User: What surface does this minibinder cover on its target, a DUF1573 domain-containing protein from Alistipes?
Target sequence: MKRVLLILSACLLFAAAEARKPEGAHLALEHPTHDFGDVPRKGGDLVHEFRFTNDGTAPLVILRAMTSCSCLKTSYPKRPVAPGDSGVIRVVYEPHKSEPGVFNKVIQIYSNSADGRDIITVQGNSIDGERSGKAKERRNRTKTEH
Starting binder: MSEEKKKLLKVLKKILEVYEEYKKKGKDISTYEFTKELSELKEFIKERYKENGEDDITEADLRAWVKAFAAGGSSSLKNEIKKLEQ

Folding the sequences together gives this model.
Amino acid sequence: MKRVLLILSACLLFAAAEARKPEGAHLALEHPTHDFGDVPRKGGDLVHEFRFTNDGTAPLVILRAMTSCSCLKTSYPKRPVAPGDSGVIRVVYEPHKSEPGVFNKVIQIYSNSADGRDIITVQGNSIDGERSGKAKERRNRTKTEH
Amino acid sequence: MSEEKKKLLKVLKKILEVYEEYKKKGKDISTYEFTKELSELKEFIKERYKENGEDDITEADLRAWVKAFAAGGSSSLKNEIKKLEQ
């Protein structure tokens, strides 16, 4: 009798832990960081879409996306995202508007999610003209020779 | 304070007021009748939807927005109001 009660108690604890959903809205980012790799500073704009799901129990609204760099533009769903539904936060990186070199740029997403504020990040290495010209020229010459 | 922040502040204060009233009555805020008291919310949504070339606001949209703003309860609403007032 005591051994059966202990087993039942342990099973109940495990089952309860697996059944929980976030209360309220919850912005669940699939992959919050994107690496563009090596990017030519003058090679044009780059686009990445950060996928998310509202895995909470209330409608999710994204109120704003904030960056400290004019090199980033964002767009996101303007309507509420229902529980269980998904969407994207689209980011455009304009490398000619930022300094060359290795970068790690943060975008703050403000929403009614239980977390309140989420962070998405774009990374890479922006390669400039004259000083990074050898890497750019070698890359271009290789493509041209093929 | 920007005009957009002022409008949002008015919307959040109204929703908090209604949320507290409905909570005392055991009602879900999504059943609140909104026509007179949600003009600021309708204007906020209209401006937001125009950015995407959208112009329709349904009753279901209004309810979803109210549910979204009230999702964290009164403490979440109070915290957001305080942040905007600073």

Advisor: Mostly loops and a strand edge: the target's Pro59 to Leu63, Pro77 to Pro80, and Asn112. The patch mixes nonpolar side chains with positive Lys78 and Arg79, and faces binder helices 2 and 3 and their connecting loop. All structures and effects here are computed, and none is experimentally confirmed. Each binder mutant is compared with the reference, the best design so far.

User: What does p.Arg48Asp do?

Advisor: Arg48, in helix 2, hydrogen-bonds to the backbone of target Ile62, Pro77 and Lys78 and lies against Lys78. The replacement is a large predicted loss. The binder shifts, with Asp48 pairing with target Arg64 and hydrogen-bonding to Ala65 and Tyr76. Aspartate probably cannot replace arginine's long reach and hydrogen-bond donors.

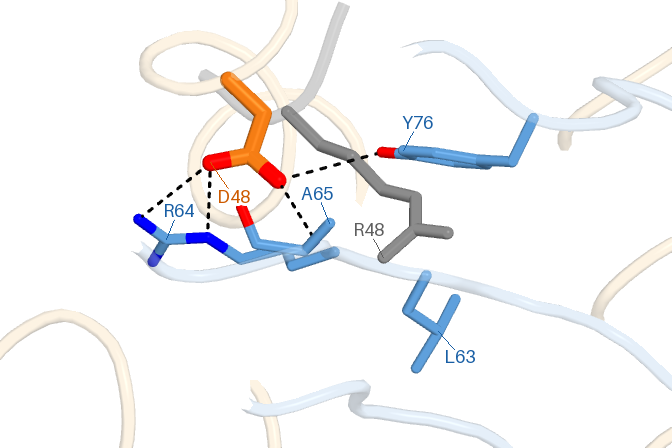
Binder p.Arg48Asp near target Leu63, Arg64, Ala65 and Tyr76, with the old side chain gray, the new orange and target residues blue. Only one of the repeated predictions is pictured each time, with dashes for its possible hydrogen bonds; the description keeps to bonds found in a majority of the models.

User: And p.Asn52Thr/p.Phe69Leu?

Advisor: Asn52 in helix 2 rests on target Lys78, and Phe69 in helix 3 on target Leu63. Computed binding goes down. Thr52 and Leu69 only graze target Lys78 and Asn112, respectively, and the shifted binder loses several Arg48 contacts. Either replacement could be responsible.

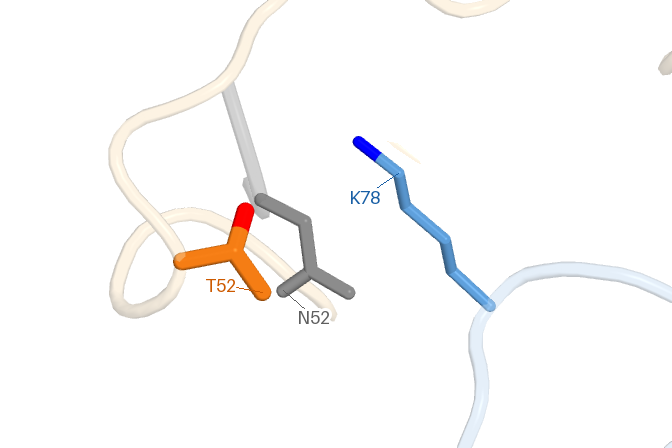
Binder p.Asn52Thr beside target Lys78.

User: What about p.Leu38Glu/p.Asn52Asp?

Advisor: Leu38, in helix 2, has no lasting target contact, while Asn52 meets target Lys78. The pair is predicted to be harmless, without gain. Glu38 stays off the interface, and Asp52 keeps the contact, probably because its shape resembles asparagine's.

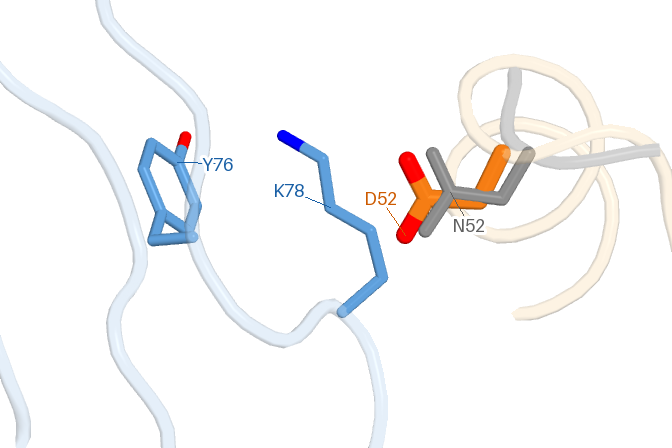
Binder p.Asn52Asp with target Tyr76 and Lys78.

User: How does p.Asp56Lys fare?

Advisor: Loop residue Asp56 hydrogen-bonds through its backbone to target Arg79. The calculation strongly disfavors the mutant and finds no reliable binding position. Lysine may place an unwelcome positive charge near Arg79.

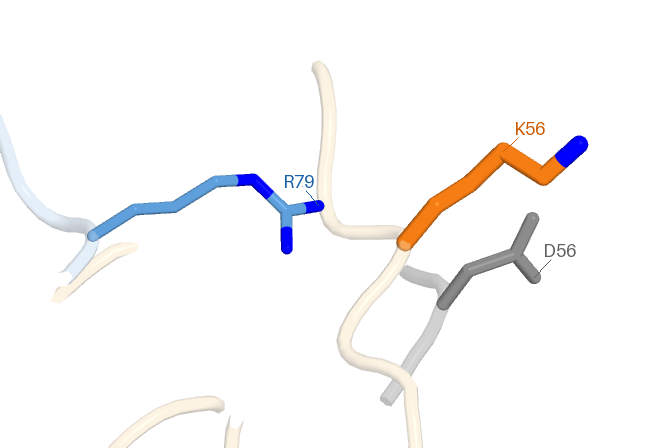
Binder p.Asp56Lys, overlaid on the reference pose, near target Arg79.

User: What happens with p.Trp65Asn?

Advisor: Trp65, in helix 3, covers target Val61 and Pro80. The modelled interaction gets much weaker. The binder docks differently, with Asn65 just brushing target Val61, Lys78 and Pro80. A small polar group likely cannot fill in for the broad ring.

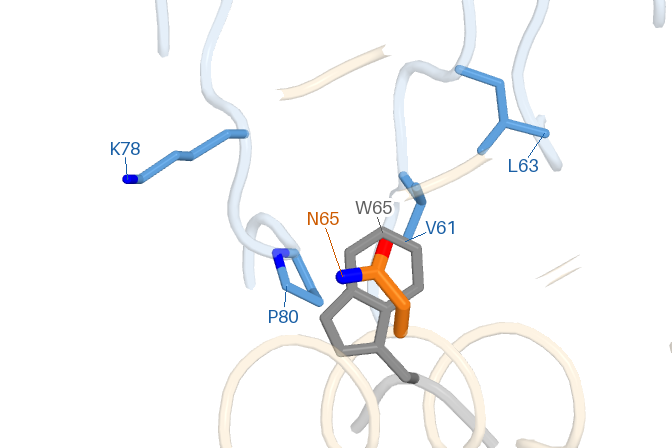
Binder p.Trp65Asn among target Val61, Leu63, Lys78 and Pro80.

User: And p.Phe69Thr?

Advisor: Phe69 leans on target Leu63. Computed binding drops sharply, and no dependable arrangement emerges. Threonine may be too short to reach that leucine.

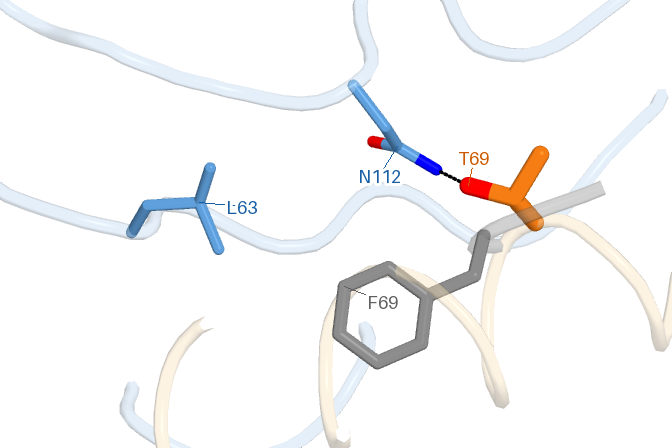
Binder p.Phe69Thr with target Leu63 and Asn112.

User: What does p.Asn52Pro do?

Advisor: Asn52 sits against target Lys78. Proline is predicted to be very harmful, leaving the binder's placement uncertain. Lacking a backbone amide hydrogen, it probably distorts this end of helix 2.

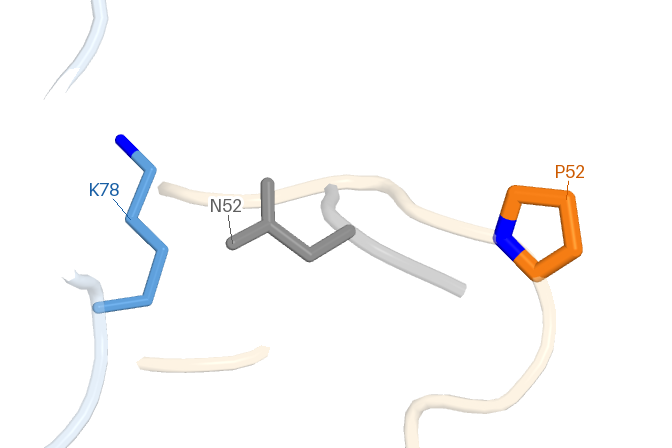
Binder p.Asn52Pro, overlaid on the reference pose, near target Lys78.

User: How about p.Trp65Ala?

Advisor: This replaces the ring lying over target Val61 and Pro80. The predicted loss is large, with no convincing docking. Since both alanine and asparagine fall short, a large nonpolar surface seems necessary.

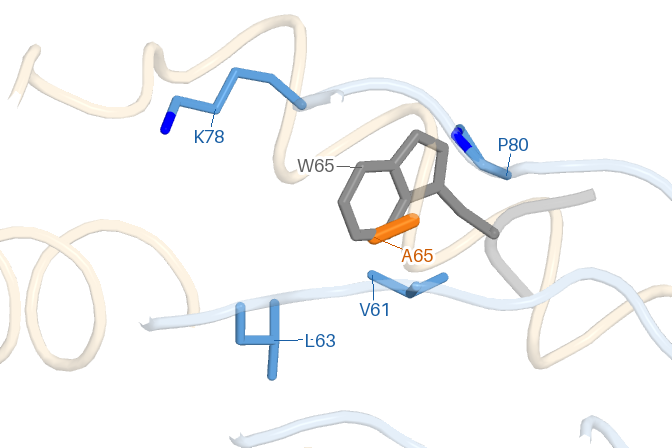
Binder p.Trp65Ala with target Val61, Leu63, Lys78 and Pro80.

User: What about p.Phe69Leu alone?

Advisor: Phe69's partner is target Leu63. The mutant is heavily disfavored by the calculation. The binder adopts another pose, with Leu69 against target Asn112, so hydrophobicity alone seems insufficient. The contacts do not explain why the loss is milder alongside p.Asn52Thr.

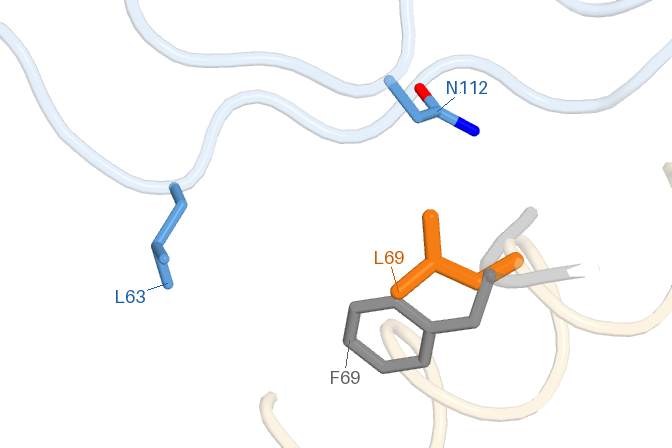
Binder p.Phe69Leu with target Leu63 and Asn112.

User: And p.Ala64Ser/p.Ala68Pro?

Advisor: In helix 3, Ala64 touches target Pro59 and Pro80, while Ala68 touches Pro59 and Val61 and makes a backbone hydrogen bond to Asn112. Computed binding stays about level. The binder shifts, putting Ser64 against target Arg79 and Pro68 against Pro59. New helix 1 contacts with target Leu63 may offset the lost bonds from the binder's loop to Arg79.

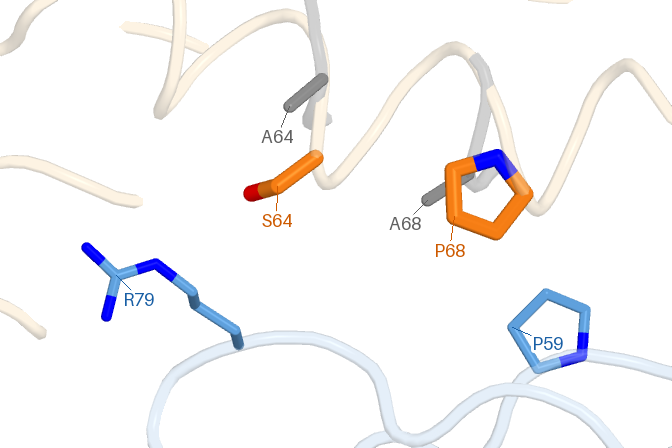
Binder p.Ala64Ser/p.Ala68Pro with target Pro59 and Arg79, the old binder overlaid on the new pose.

User: How does p.Phe69Val fare?

Advisor: It replaces the ring that meets target Leu63. The modelled interaction weakens greatly. Val69 merely skims target Asn112, and the displaced binder loses several Arg48 contacts. Phenylalanine's size and flat shape probably help hold the pose.

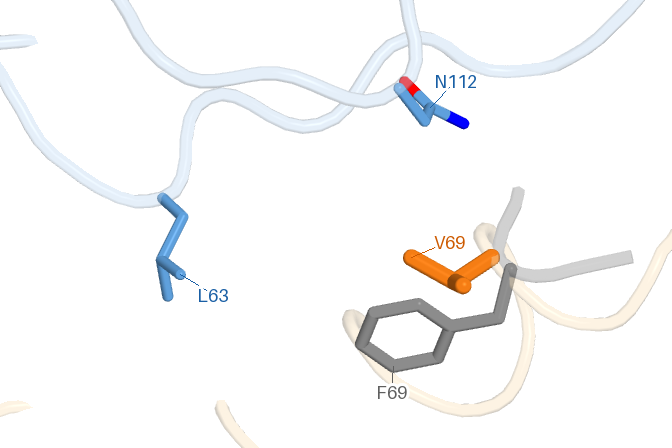
Binder p.Phe69Val with target Leu63 and Asn112.

User: What does p.Gly72Met do?

Advisor: Gly72, in helix 3, has no lasting target contact. The replacement is a predicted gain, and this mutant becomes the reference. Met72 reaches target Asn112, likely adding packing where glycine offers no side chain.

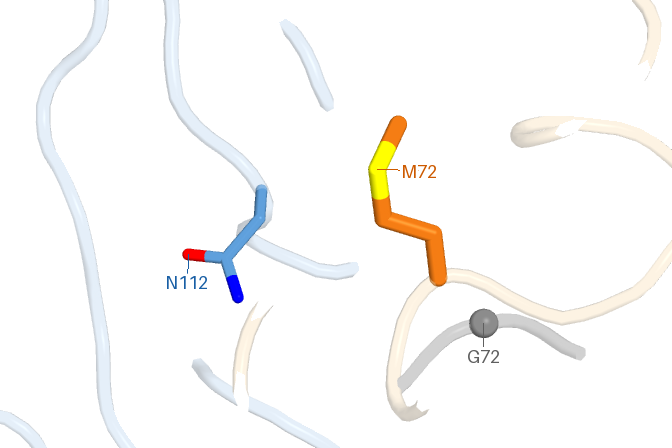
Binder p.Gly72Met beside target Asn112.

User: And p.Arg48Asp/p.Glu54Asp?

Advisor: In this reference, Arg48 bonds to the backbone of target Ile62 and Lys78, and loop residue Glu54 forms a salt bridge with target Arg79. Computed binding falls steeply, with no trustworthy pose. Losing Arg48 could suffice, given its earlier result alone.

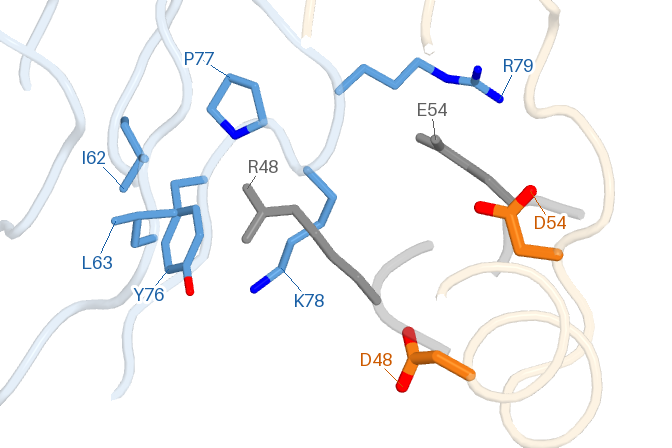
Binder p.Arg48Asp/p.Glu54Asp, overlaid on the reference pose, near target Ile62, Pro77, Lys78 and Arg79.

User: What about p.Asn52Asp/p.Glu54Asp?

Advisor: Asn52 contacts target Lys78, and Glu54 pairs with Arg79. The calculation is essentially indifferent. Asp52 touches Lys78 only lightly, but Asp54 keeps the salt bridge, suggesting that a shorter acid serves here.

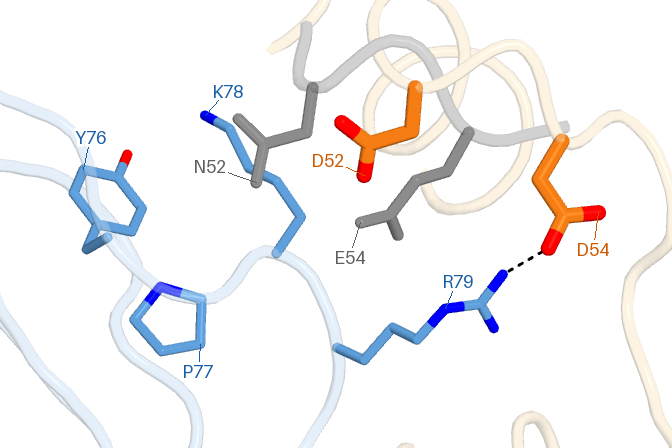
Binder p.Asn52Asp/p.Glu54Asp with target Lys78 and Arg79.

User: How about p.Glu54Gln/p.Asp61Glu?

Advisor: Glu54 and helix 3's Asp61 both form salt bridges with target Arg79. The pair is predicted to be severely harmful. Gln54 still hydrogen-bonds to Arg79, and Glu61 keeps a salt bridge. The missing charge or the longer acid might matter, but these contacts hardly explain so large a drop.

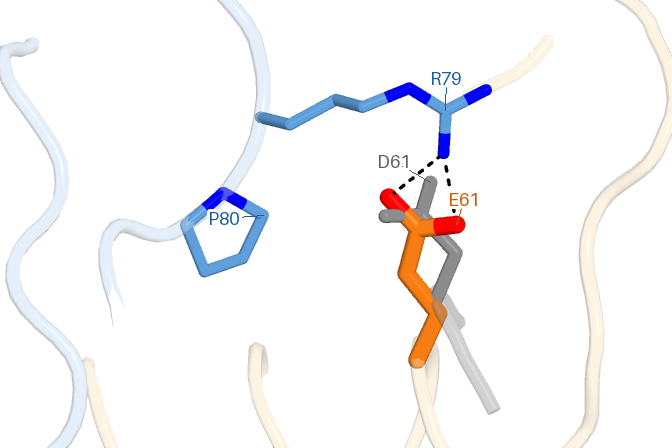
Binder p.Asp61Glu with target Arg79 and Pro80.

User: What happens with p.Glu51Val?

Advisor: Glu51, in helix 2, lies against target Lys78 and pairs with its charge. The modelled interaction becomes far weaker, and the binder finds no settled position. Valine, nonpolar and branched near the backbone, may suit neither the helix nor its polar surroundings.

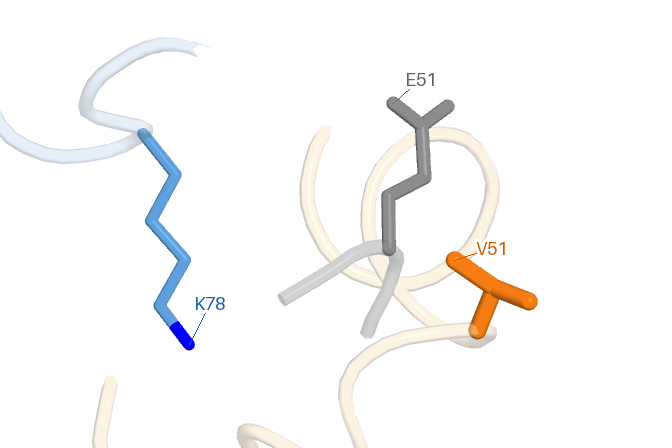
Binder p.Glu51Val near target Lys78.

User: And p.Glu51Gln?

Advisor: This alters the same salt-bridge partner of target Lys78. Computed binding hardly moves. Gln51 makes only a glancing contact, so the bridge appears dispensable, and lost charge alone is unlikely to explain valine's result.

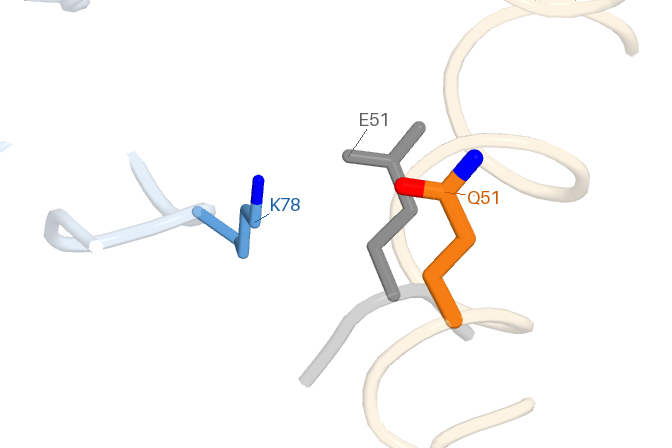
Binder p.Glu51Gln near target Lys78.

User: What does p.Asp61Leu/p.Ala68Thr do?

Advisor: Asp61 pairs with target Arg79, while Ala68 nestles against target Pro59 and Val61 and bonds through its backbone to Asn112. A large predicted loss follows, with no credible docking. Leucine cannot form the salt bridge and threonine may crowd its neighbors, but their effects cannot be separated.

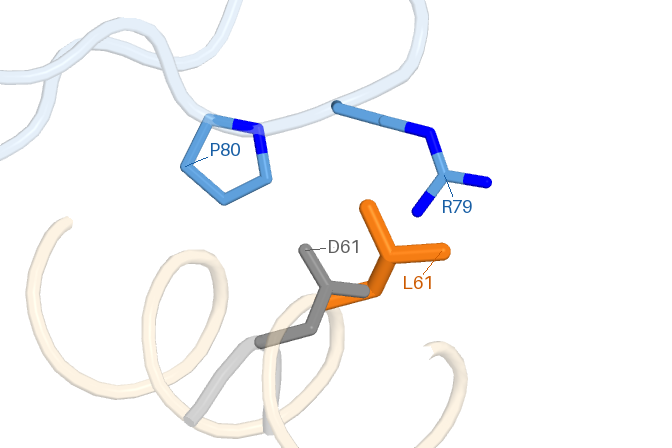
Binder p.Asp61Leu, overlaid on the reference pose, near target Arg79 and Pro80.

User: How does p.Glu80Leu/p.Lys83Glu fare?

Advisor: Both sit in helix 4, where Glu80 has no lasting target contact and Lys83 lies near the like charge of target Arg64. Computed binding goes up, making this mutant the reference. Leu80 packs against target Tyr110, Glu83 forms a salt bridge with Arg117, and binder Ser2 and Lys5 now meet Arg64. Added packing and better charge matching plausibly contribute, though neither replacement is isolated.

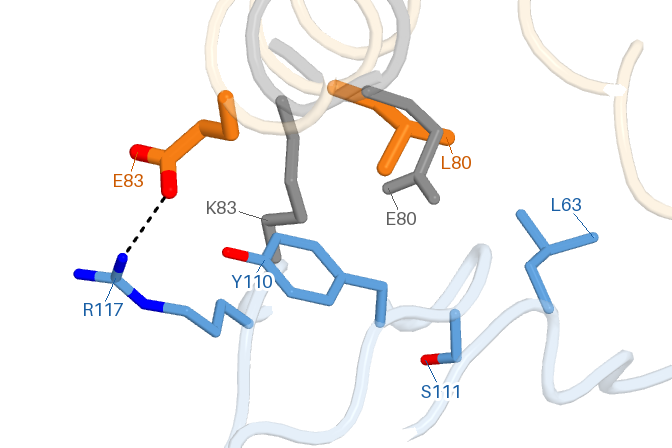
Binder p.Glu80Leu/p.Lys83Glu with target Tyr110 and Arg117, the old binder overlaid on the new pose.

User: Which design is best overall?

Advisor: The one carrying p.Gly72Met/p.Glu80Leu/p.Lys83Glu. Its interface is confidently modelled, and its predicted binding is far better than the starting design's.
Final binder: MSEEKKKLLKVLKKILEVYEEYKKKGKDISTYEFTKELSELKEFIKERYKENGEDDITEADLRAWVKAFAAMGSSSLKNLIKELEQ

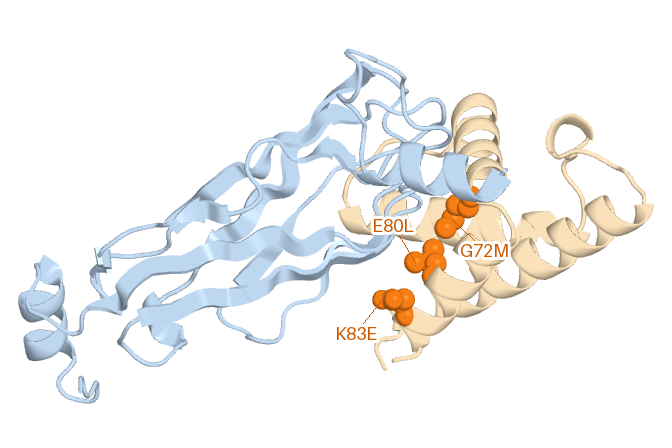
The final complex, with the target pale blue, the binder pale orange and side chains differing from the start as orange spheres.

User: What does this target want from a binder?

Advisor: The predictions favor large aromatics, binder Trp65 and Phe69, over target Val61, Leu63 and Pro80, with Arg48 reaching the target's backbone. They favor acids around target Arg79: glutamate or aspartate at binder position 54, and aspartate at 56 and 61, although 54 and 61 are only varied in pairs. Near target Lys78, polar residues suit the binder: glutamate or glutamine at 51, asparagine or aspartate at 52.

Predicted gains come at the rim, from Met72 against target Asn112 and, jointly, Leu80 against Tyr110 and Glu83 opposite Arg117. The calculations argue against shrinking either binder aromatic, reversing the charge at 48 or 56, and placing valine at 51 or proline at 52.